Target, a HIT domain-containing protein: MDEHWRVAHAFGTALPGWLVLLPRRHVTAIADLTDAEAVGLGVWQVRLSRALHRVTGCAKTYVAQFAEAPGFGHVHFHVIPRAVDLAAESRGPSIFGLLDAAHEVPVAERDALAGRLAAYLAE

Starting nanobody, numbered sequentially rather than by an antibody scheme: QVQLVESGGGVVQPGRSLRLSCAASGFTFSLNNIGWYRQAPGKQRELVARIIGLNDITNYADSVKGRFTISRDNSKNTMYLQMNSLKPEDTAVYYCAAAVQVSPVTYEVHWGQGTQVTVSS

Computed backbone of the complex, before any changes:
């Protein structure tokens, strides 16, 4: 993505377009981001959200950072497309229930989506 | 090493109850999505019940609402499924599963071996 940030599609999710935005530098707290990184964080959240709206037709995006799993405490931001027809019980924080093996997005579908997002962001 | 071990399956008459247990090792249930799935012969595996790690909200398949209760005991790293008012259509192999984060971008789902539940007269 740029000097400070990279983005990847999450694996093991039932939701196509679930993105993870990560600093290139190893950082374990948002408070330790530099001002330059903070500017990029703001810009990329909006740019990724626009791309997700265009490519997936989602109604909005959710952005969240916790980084509390043992061994994965370094900063990473979820950028998640909330589909127009997402069931009400899965909205908000419950969207994390879609990290679910029974309905994992096929690799080919994920890669095709990633390609469409990359093409949009290059425009 | 992630392991999930189910127990508590068996053969019971309609209307009776069973309690399934799933003991986990190699990761903790807290903050992870955990759940019970089942597969009847000739059918696809389906979600029965889950606990969403982030907010502890539970979800149930419509076919089991009001009869089944999922719970967990984090001190024992064990998940439970209380199955009341069992029906013949509940007959299936029941699997516990957990979605475990293995990198900032990757979640892997781990399955137990399964435990058979048979409801018949």
């Amino acid at each position: 993505m740029d000097e400070h940030w990279r983005v990847a599609h999450a694996f093991g999710t039932a939701l196509p377009g679930w993105l993870v935005l990560l600093p290139r530098r190893h950082v374990t707290a948002i408070a330790d981001l530099t001002d330059a990184e903070a500017v990029g964080l703001g810009v990329w959240q909006v740019r990724l959200s626009r791309a997700l709206h265009r490519v997936t037709g989602c109604a909005k995006t959710y952005v969240a950072q916790f980084a509390e799993a043992p061994g994965f405490g370094h900063v990473h931001f979820h950028v998640i497309p909330r589909a127009v027809d997402l069931a009400a019980e899965s909205r908000g924080p419950s969207i994390f229930g879609l990290l679910d093996a029974a309905h994992e997005v096929p690799v080919a579908e994920r890669d095709a989506l990633a390609g469409r997002l990359a093409a949009y962001l290059a425009e | 090493q992630v392991q999930l071990v189910e127990s508590g399956g068996g053969v019971v008459q309609p209307g009776r109850s069973l309690r399934l247990s799933c003991a986990a090792s190699g990761f903790t249930f807290s903050l992870n999505n955990i759940g019970w799935y089942r597969q009847a012969p000739g059918k696809q595996r389906e979600l029965v019940a889950r606990i969403i790690g982030l907010n502890d909200i539970t979800n149930y398949a419509d076919s089991v609402k009001g009869r089944f209760t999922i719970s967990r005991d984090n001190s024992k790293n064990t998940m439970y499924l209380q199955m009341n008012s069992l029906k013949p259509e509940d007959t299936a192999v029941y699997y516990c599963a957990a979605a475990v984060q293995v990198s900032p971008v990757t979640y892997e789902v781990h399955w137990g071996q399964g435990t058979q539940v048979t409801v018949s007269s």

All structures and binding changes below were predicted by computer, not measured at the bench.

## Mutant 1: Gln101→Ser

The predicted affinity of the Gln101→Ser mutant, set against the starting design, came out behind. In the binder's CDR3 loop, Gln101 had rested against target Phe72 and hydrogen-bonded to target His76. The mutant could not be placed reliably on the target; serine may have been too short to reach those partners.

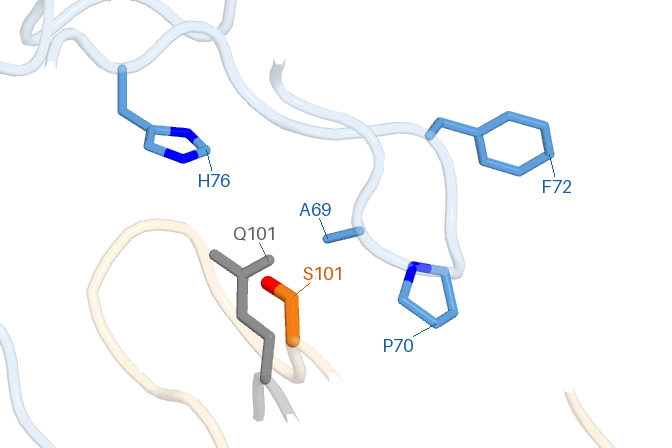
Gln101→Ser beside target Phe72 and His76, with the old side chain gray, the new one orange and target residues blue. Dashes in these pictures mark polar contacts in a single prediction; some don't hold up in repeat predictions, and the text doesn't count them.

## Mutant 2: Val105→Leu

Carrying Val105→Leu, the binder was impaired in predicted binding relative to the running best. Val105 in CDR3 had nestled among target Ala8, Phe11 and Val20, sharing a backbone hydrogen bond with Phe11. The mutant's pose was uncertain, but the longer leucine may have crowded a site suited to compact, β-branched valine.

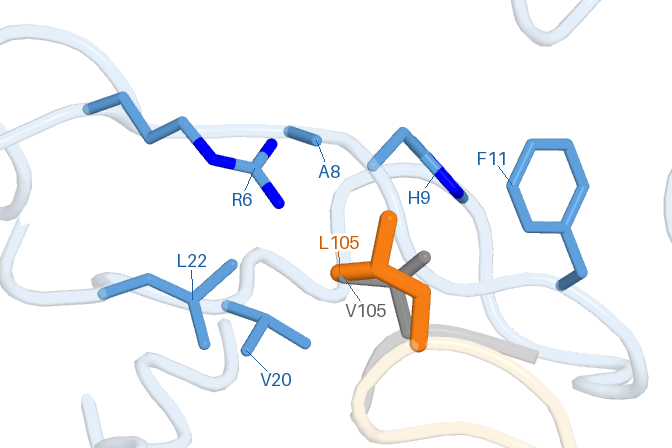
Val105→Leu among target Ala8, Phe11, Val20 and Leu22.

## Mutant 3: Ser103→Phe

The Ser103→Phe mutant was predicted to bind less tightly than the running best. Ser103 in CDR3 had only grazed target Phe72. Two phenyl rings can pack well together, but no dependable pose emerged, and the loop perhaps lacked room for the added ring.

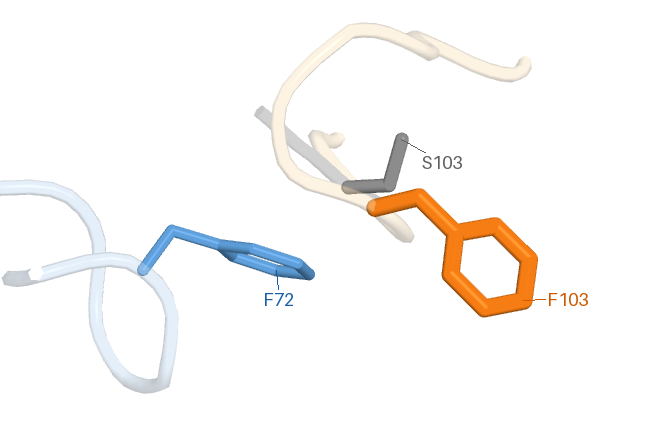
Ser103→Phe next to target Phe72.

## Mutant 4: Thr106→Tyr

In computed affinity, Thr106→Tyr fell behind the running best, which remained the starting design. Thr106 in CDR3 had leaned on target Phe11. Tyrosine's contacts could not be assigned with confidence; its bulk may have disturbed the flanking binder residues, Val105 and Tyr107, both hydrogen-bonded to the backbone of Phe11.

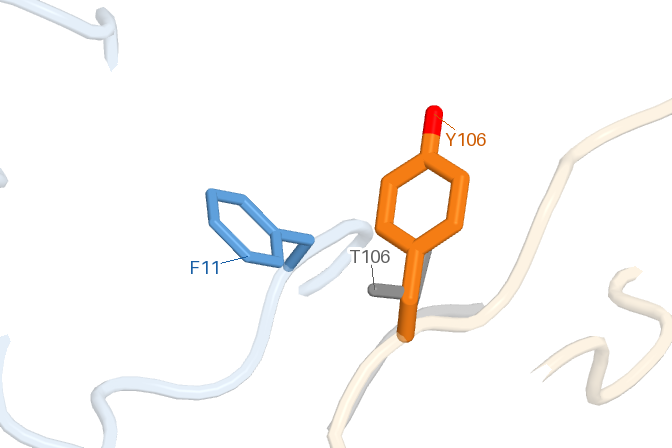
Thr106→Tyr next to target Phe11.

## Mutant 5: Val109→Gly

With Val109→Gly, the binder improved on the running best in modelled binding, and the mutation was kept. Val109, late in CDR3, had sat against target Ala101, which glycine hardly reached. Reduced contact did not explain the gain, though a more flexible backbone may have helped the loop settle.

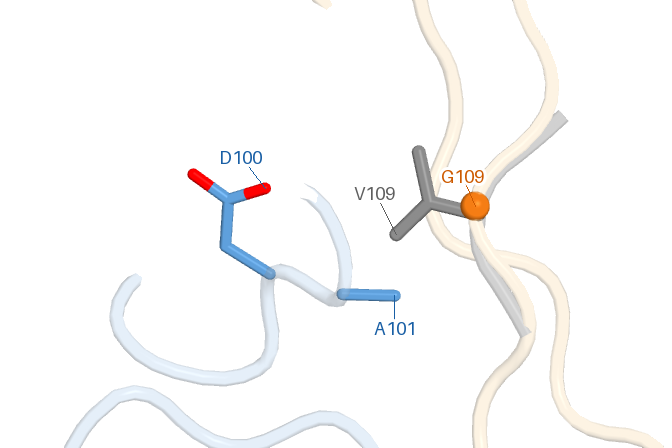
Val109→Gly near target Asp100 and Ala101.

## Mutant 6: Leu31→Thr

The Leu31→Thr mutant was predicted to bind more tightly than the running best and replaced it. Leu31 in CDR1 had pressed against target Glu68, whereas threonine only brushed target Ala69 and Pro70. A small polar residue plausibly suited the neighborhood of a carboxylate better than a greasy one.

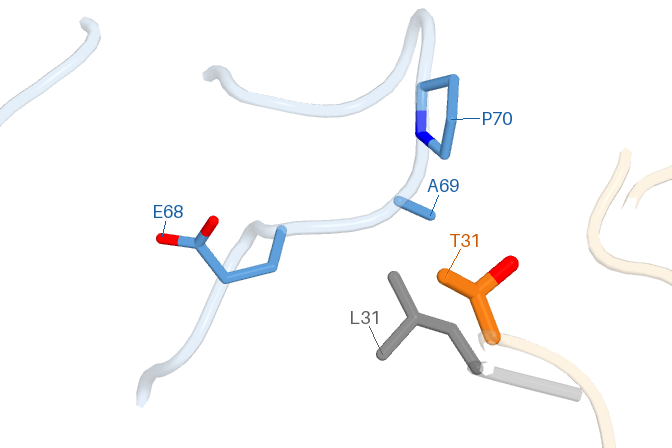
Leu31→Thr beside target Glu68, Ala69 and Pro70.

## Mutant 7: Leu54→Phe

Set against the running best, the predicted affinity of Leu54→Phe came out far behind. Leu54 in CDR2 had fitted a hydrophobic patch formed by target Phe66, Pro93 and Phe96. Phenylalanine kept Phe66 and Pro93 but lost Phe96, and added packing between binder Arg50 and target Gly97 did not compensate. The flat, rigid ring was probably a poorer fit.

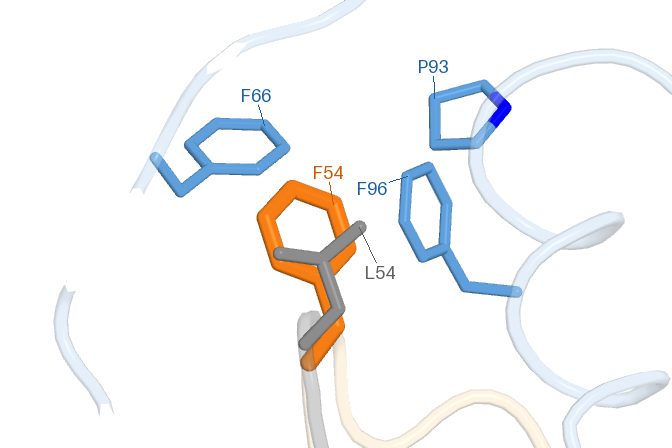
Leu54→Phe with target Phe66, Pro93 and Phe96.

## Mutant 8: Asn55→Phe and Pro104→Ser

Carrying Asn55→Phe and Pro104→Ser, the binder surpassed the running best in predicted binding, and both mutations were retained. In CDR2, Asn55 had skimmed target Pro93 and Ser94; phenylalanine lay against target Phe66, Pro93 and Phe96. In CDR3, Pro104 had contacted target Leu22, His74 and His76, of which serine kept only His76. Binder Arg50 also gained packing with target Gly97, and binder Ile57 with target Pro93. Fuller coverage of the hydrophobic patch was a plausible benefit, but neither mutation was tested alone.

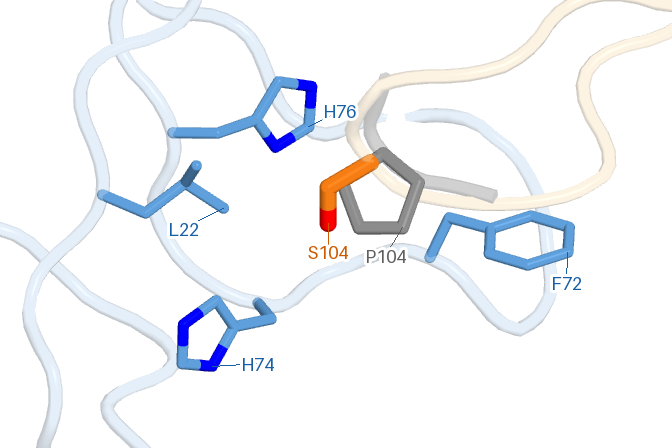
Pro104→Ser among target Leu22, Phe72, His74 and His76.

## Mutant 9: Gln101→Glu

The Gln101→Glu mutant was expected to hold the target less tightly than the running best. Both side chains rested on target Phe72, so the contacts left the loss unexplained. Glutamate has nearly the shape of glutamine, suggesting that negative charge beside the aromatic ring was the cost.

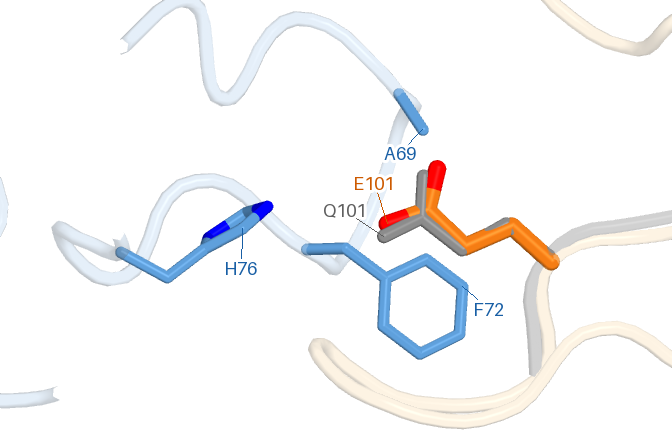
Gln101→Glu near target Ala69, Phe72 and His76.

## Mutant 10: Val102→Trp and Tyr107→Ile

The computed affinity of the mutant combining Val102→Trp and Tyr107→Ile trailed the running best. At CDR3 position 102, tryptophan touched target Phe72 as lightly as valine had. Ile107 preserved tyrosine's packing against target Leu99 but lost the backbone hydrogen bond to target Phe11. Since isoleucine can form that bond too, the loop had probably shifted, through either mutation.

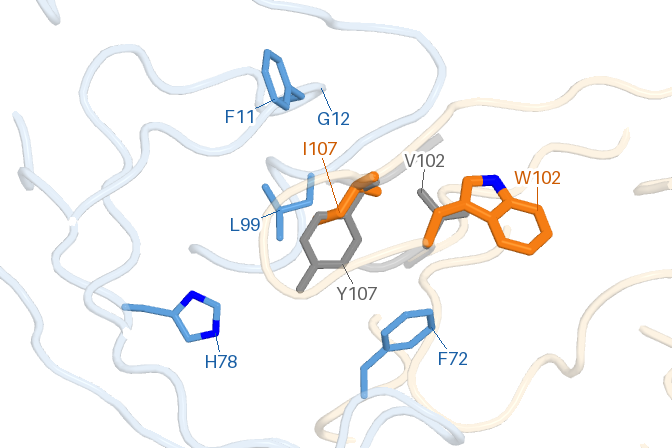
Tyr107→Ile and Val102→Trp with target Phe11, Phe72 and Leu99.

## Mutant 11: Phe55→Lys and Val102→Leu

With Phe55→Lys and Val102→Leu, predicted binding was severely impaired relative to the running best. Binder Phe55 had covered target Phe66, Pro93 and Phe96, while binder Val102 had scarcely met target Phe72. Placing a charge on the hydrophobic patch seemed the likelier cause, but the mutations came together and gave no trustworthy pose.

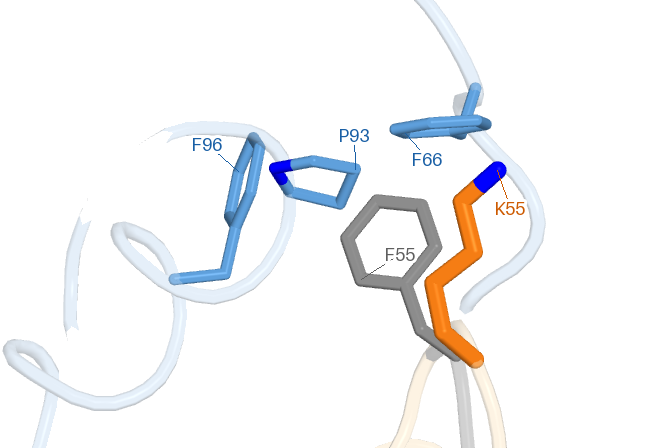
Phe55→Lys with target Phe66, Pro93 and Phe96.

## Mutant 12: Ser103→Ile

The Ser103→Ile mutant was predicted to bind far less tightly than the running best. Isoleucine, like serine, made only glancing contact with target Phe72, which did not account for the drop. Together with the earlier phenylalanine, it suggested that this part of CDR3 needed a small or polar residue.

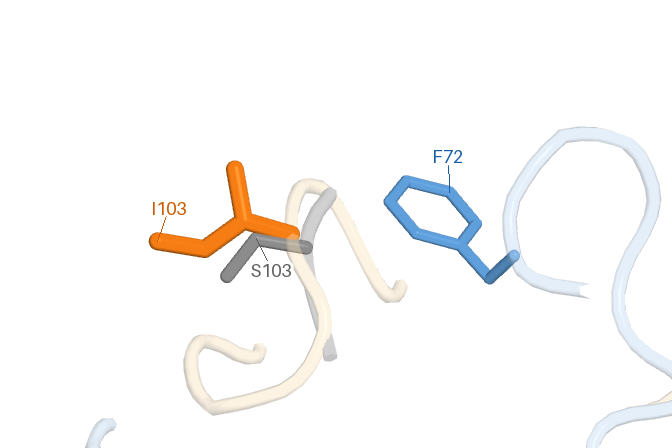
Ser103→Ile next to target Phe72.

## Mutant 13: Gln101→Val and Ser103→Leu

In modelled affinity, Gln101→Val with Ser103→Leu finished far behind the running best. Binder Gln101 had lain against target Phe72, with Ser103 at that ring's fringe; the mutant's placement was unresolved. The effects could not be separated, though the result agreed with the earlier losses at both positions.

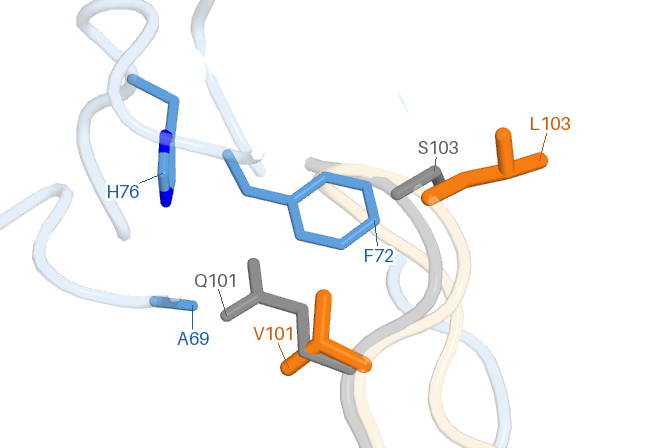
Gln101→Val and Ser103→Leu near target Ala69, Phe72 and His76.

## Mutant 14: Phe55→Tyr

Carrying Phe55→Tyr, the binder was weaker in predicted binding than the running best. Tyrosine met the same target residues, Phe66, Pro93 and Phe96, so no lost contact explained the result. Its hydroxyl may have been costly to bury in nonpolar surroundings.

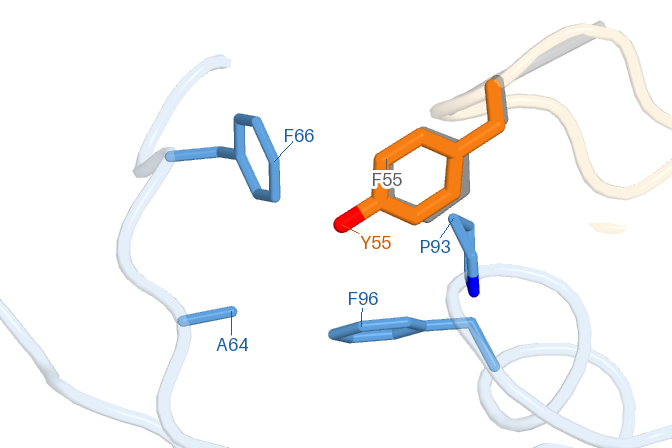
Phe55→Tyr among target Ala64, Phe66, Pro93 and Phe96.

## Mutant 15: Asn33→Phe and Tyr107→Leu

The mutant bearing Asn33→Phe and Tyr107→Leu was computed to bind much less tightly than the running best. Asn33 in CDR1 had hydrogen-bonded to the backbone of target Phe96 and Leu99. Binder Tyr107 had contacted that same leucine and paired backbones with target Phe11. No reliable pose was obtained. A phenyl ring cannot replace asparagine's hydrogen bonds, although either mutation could have contributed.

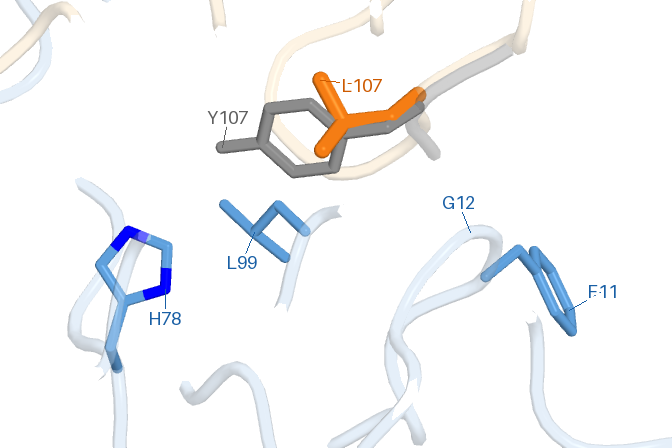
Tyr107→Leu, laid onto the earlier design's pose, with target Phe11, Gly12, His78 and Leu99.

## Mutant 16: Ala99→Met and Thr106→Gly

The predicted affinity of Ala99→Met with Thr106→Gly came out ahead of the running best, and both CDR3 mutations were kept. Binder Ala99 had reached only target Asp100; the long, flexible methionine spanned target Gly12, Leu99, Asp100 and Ala101. Gly106 gave up most of threonine's contact with target Phe11, while binder Val102 gained packing with that ring and binder Val105 with target Leu22. Methionine may have filled a gap as glycine let the loop adjust, but their contributions were not isolated.

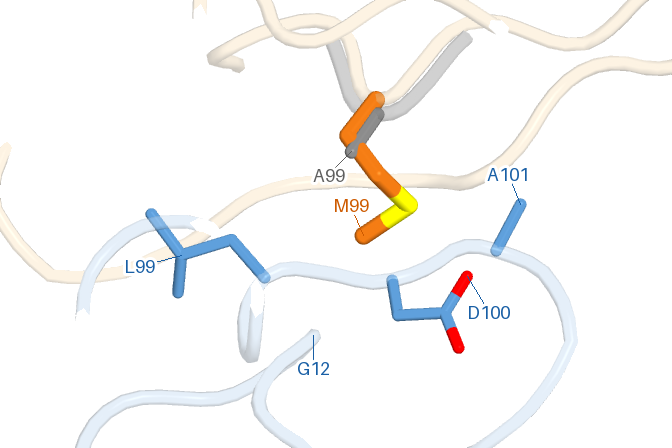
Ala99→Met among target Gly12, Leu99, Asp100 and Ala101.

## Mutant 17: Asn33→Ala and Met99→Leu

With Asn33→Ala and Met99→Leu, modelled binding was greatly impaired relative to the running best. Alanine lost the hydrogen bonds to the backbone of target Phe96 and Leu99, and merely grazed the latter. The binder's new leucine retained methionine's partners except target Gly12, and binder Leu54 lost its packing with target Phe96. Both the missing polar anchor and the shorter reach may have mattered.

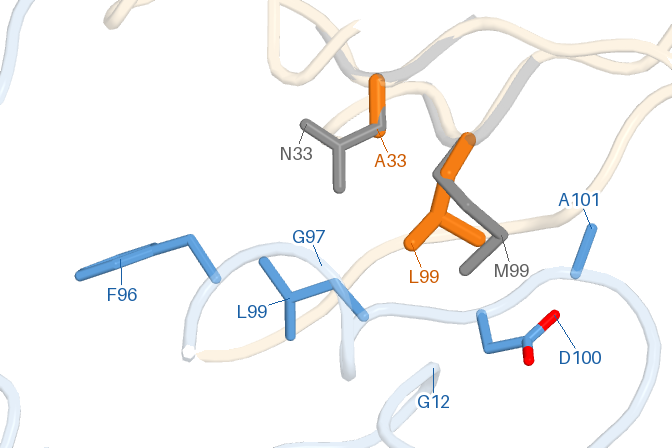
Met99→Leu and Asn33→Ala with target Gly12, Phe96, Leu99 and Asp100.

## Overall best

Mutant 16 was the overall best, combining Leu31→Thr, Asn55→Phe, Ala99→Met, Pro104→Ser, Thr106→Gly and Val109→Gly. Its predicted binding was far better than the starting design's, and its interface was modelled with confidence.

Final sequence: QVQLVESGGGVVQPGRSLRLSCAASGFTFSTNNIGWYRQAPGKQRELVARIIGLFDITNYADSVKGRFTISRDNSKNTMYLQMNSLKPEDTAVYYCAAMVQVSSVGYEGHWGQGTQVTVSS

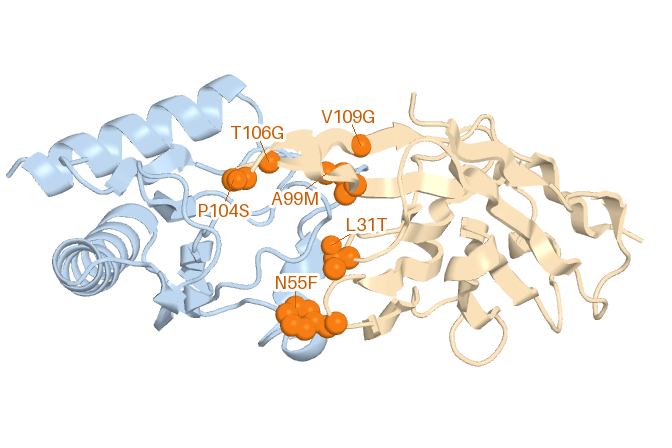
The whole final complex, with the target pale blue, the binder pale orange and side chains that differ from the start as orange spheres.

## What the predictions favored

At the target's Phe66, Pro93 and Phe96 patch, the predictions favored closely fitting hydrophobic side chains: binder Leu54 and Phe55, flanked by Ile52 and Ile57. Polar anchors lay alongside. Binder Asn33 hydrogen-bonded to the target backbone, while target Asp100 took a hydrogen bond from framework Tyr37 and a salt bridge from binder Arg50, neither of which was varied.

In CDR3, the favored design had a long, flexible Met99 reaching target Gly12, a neutral Gln101 against target Phe72, and compact Val105 and aromatic Tyr107 pairing with the backbone of target Phe11. Small residues were preferred at binder positions 31, 103 and 109, and accompanied gains at 104 and 106.

Single mutations argued against extra bulk at binder positions 54, 103, 105 and 106, a ring hydroxyl at 55, and a shortened or acidic side chain at 101. Paired mutations cautioned, less directly, against charge at 55 and against replacing Asn33 or Tyr107.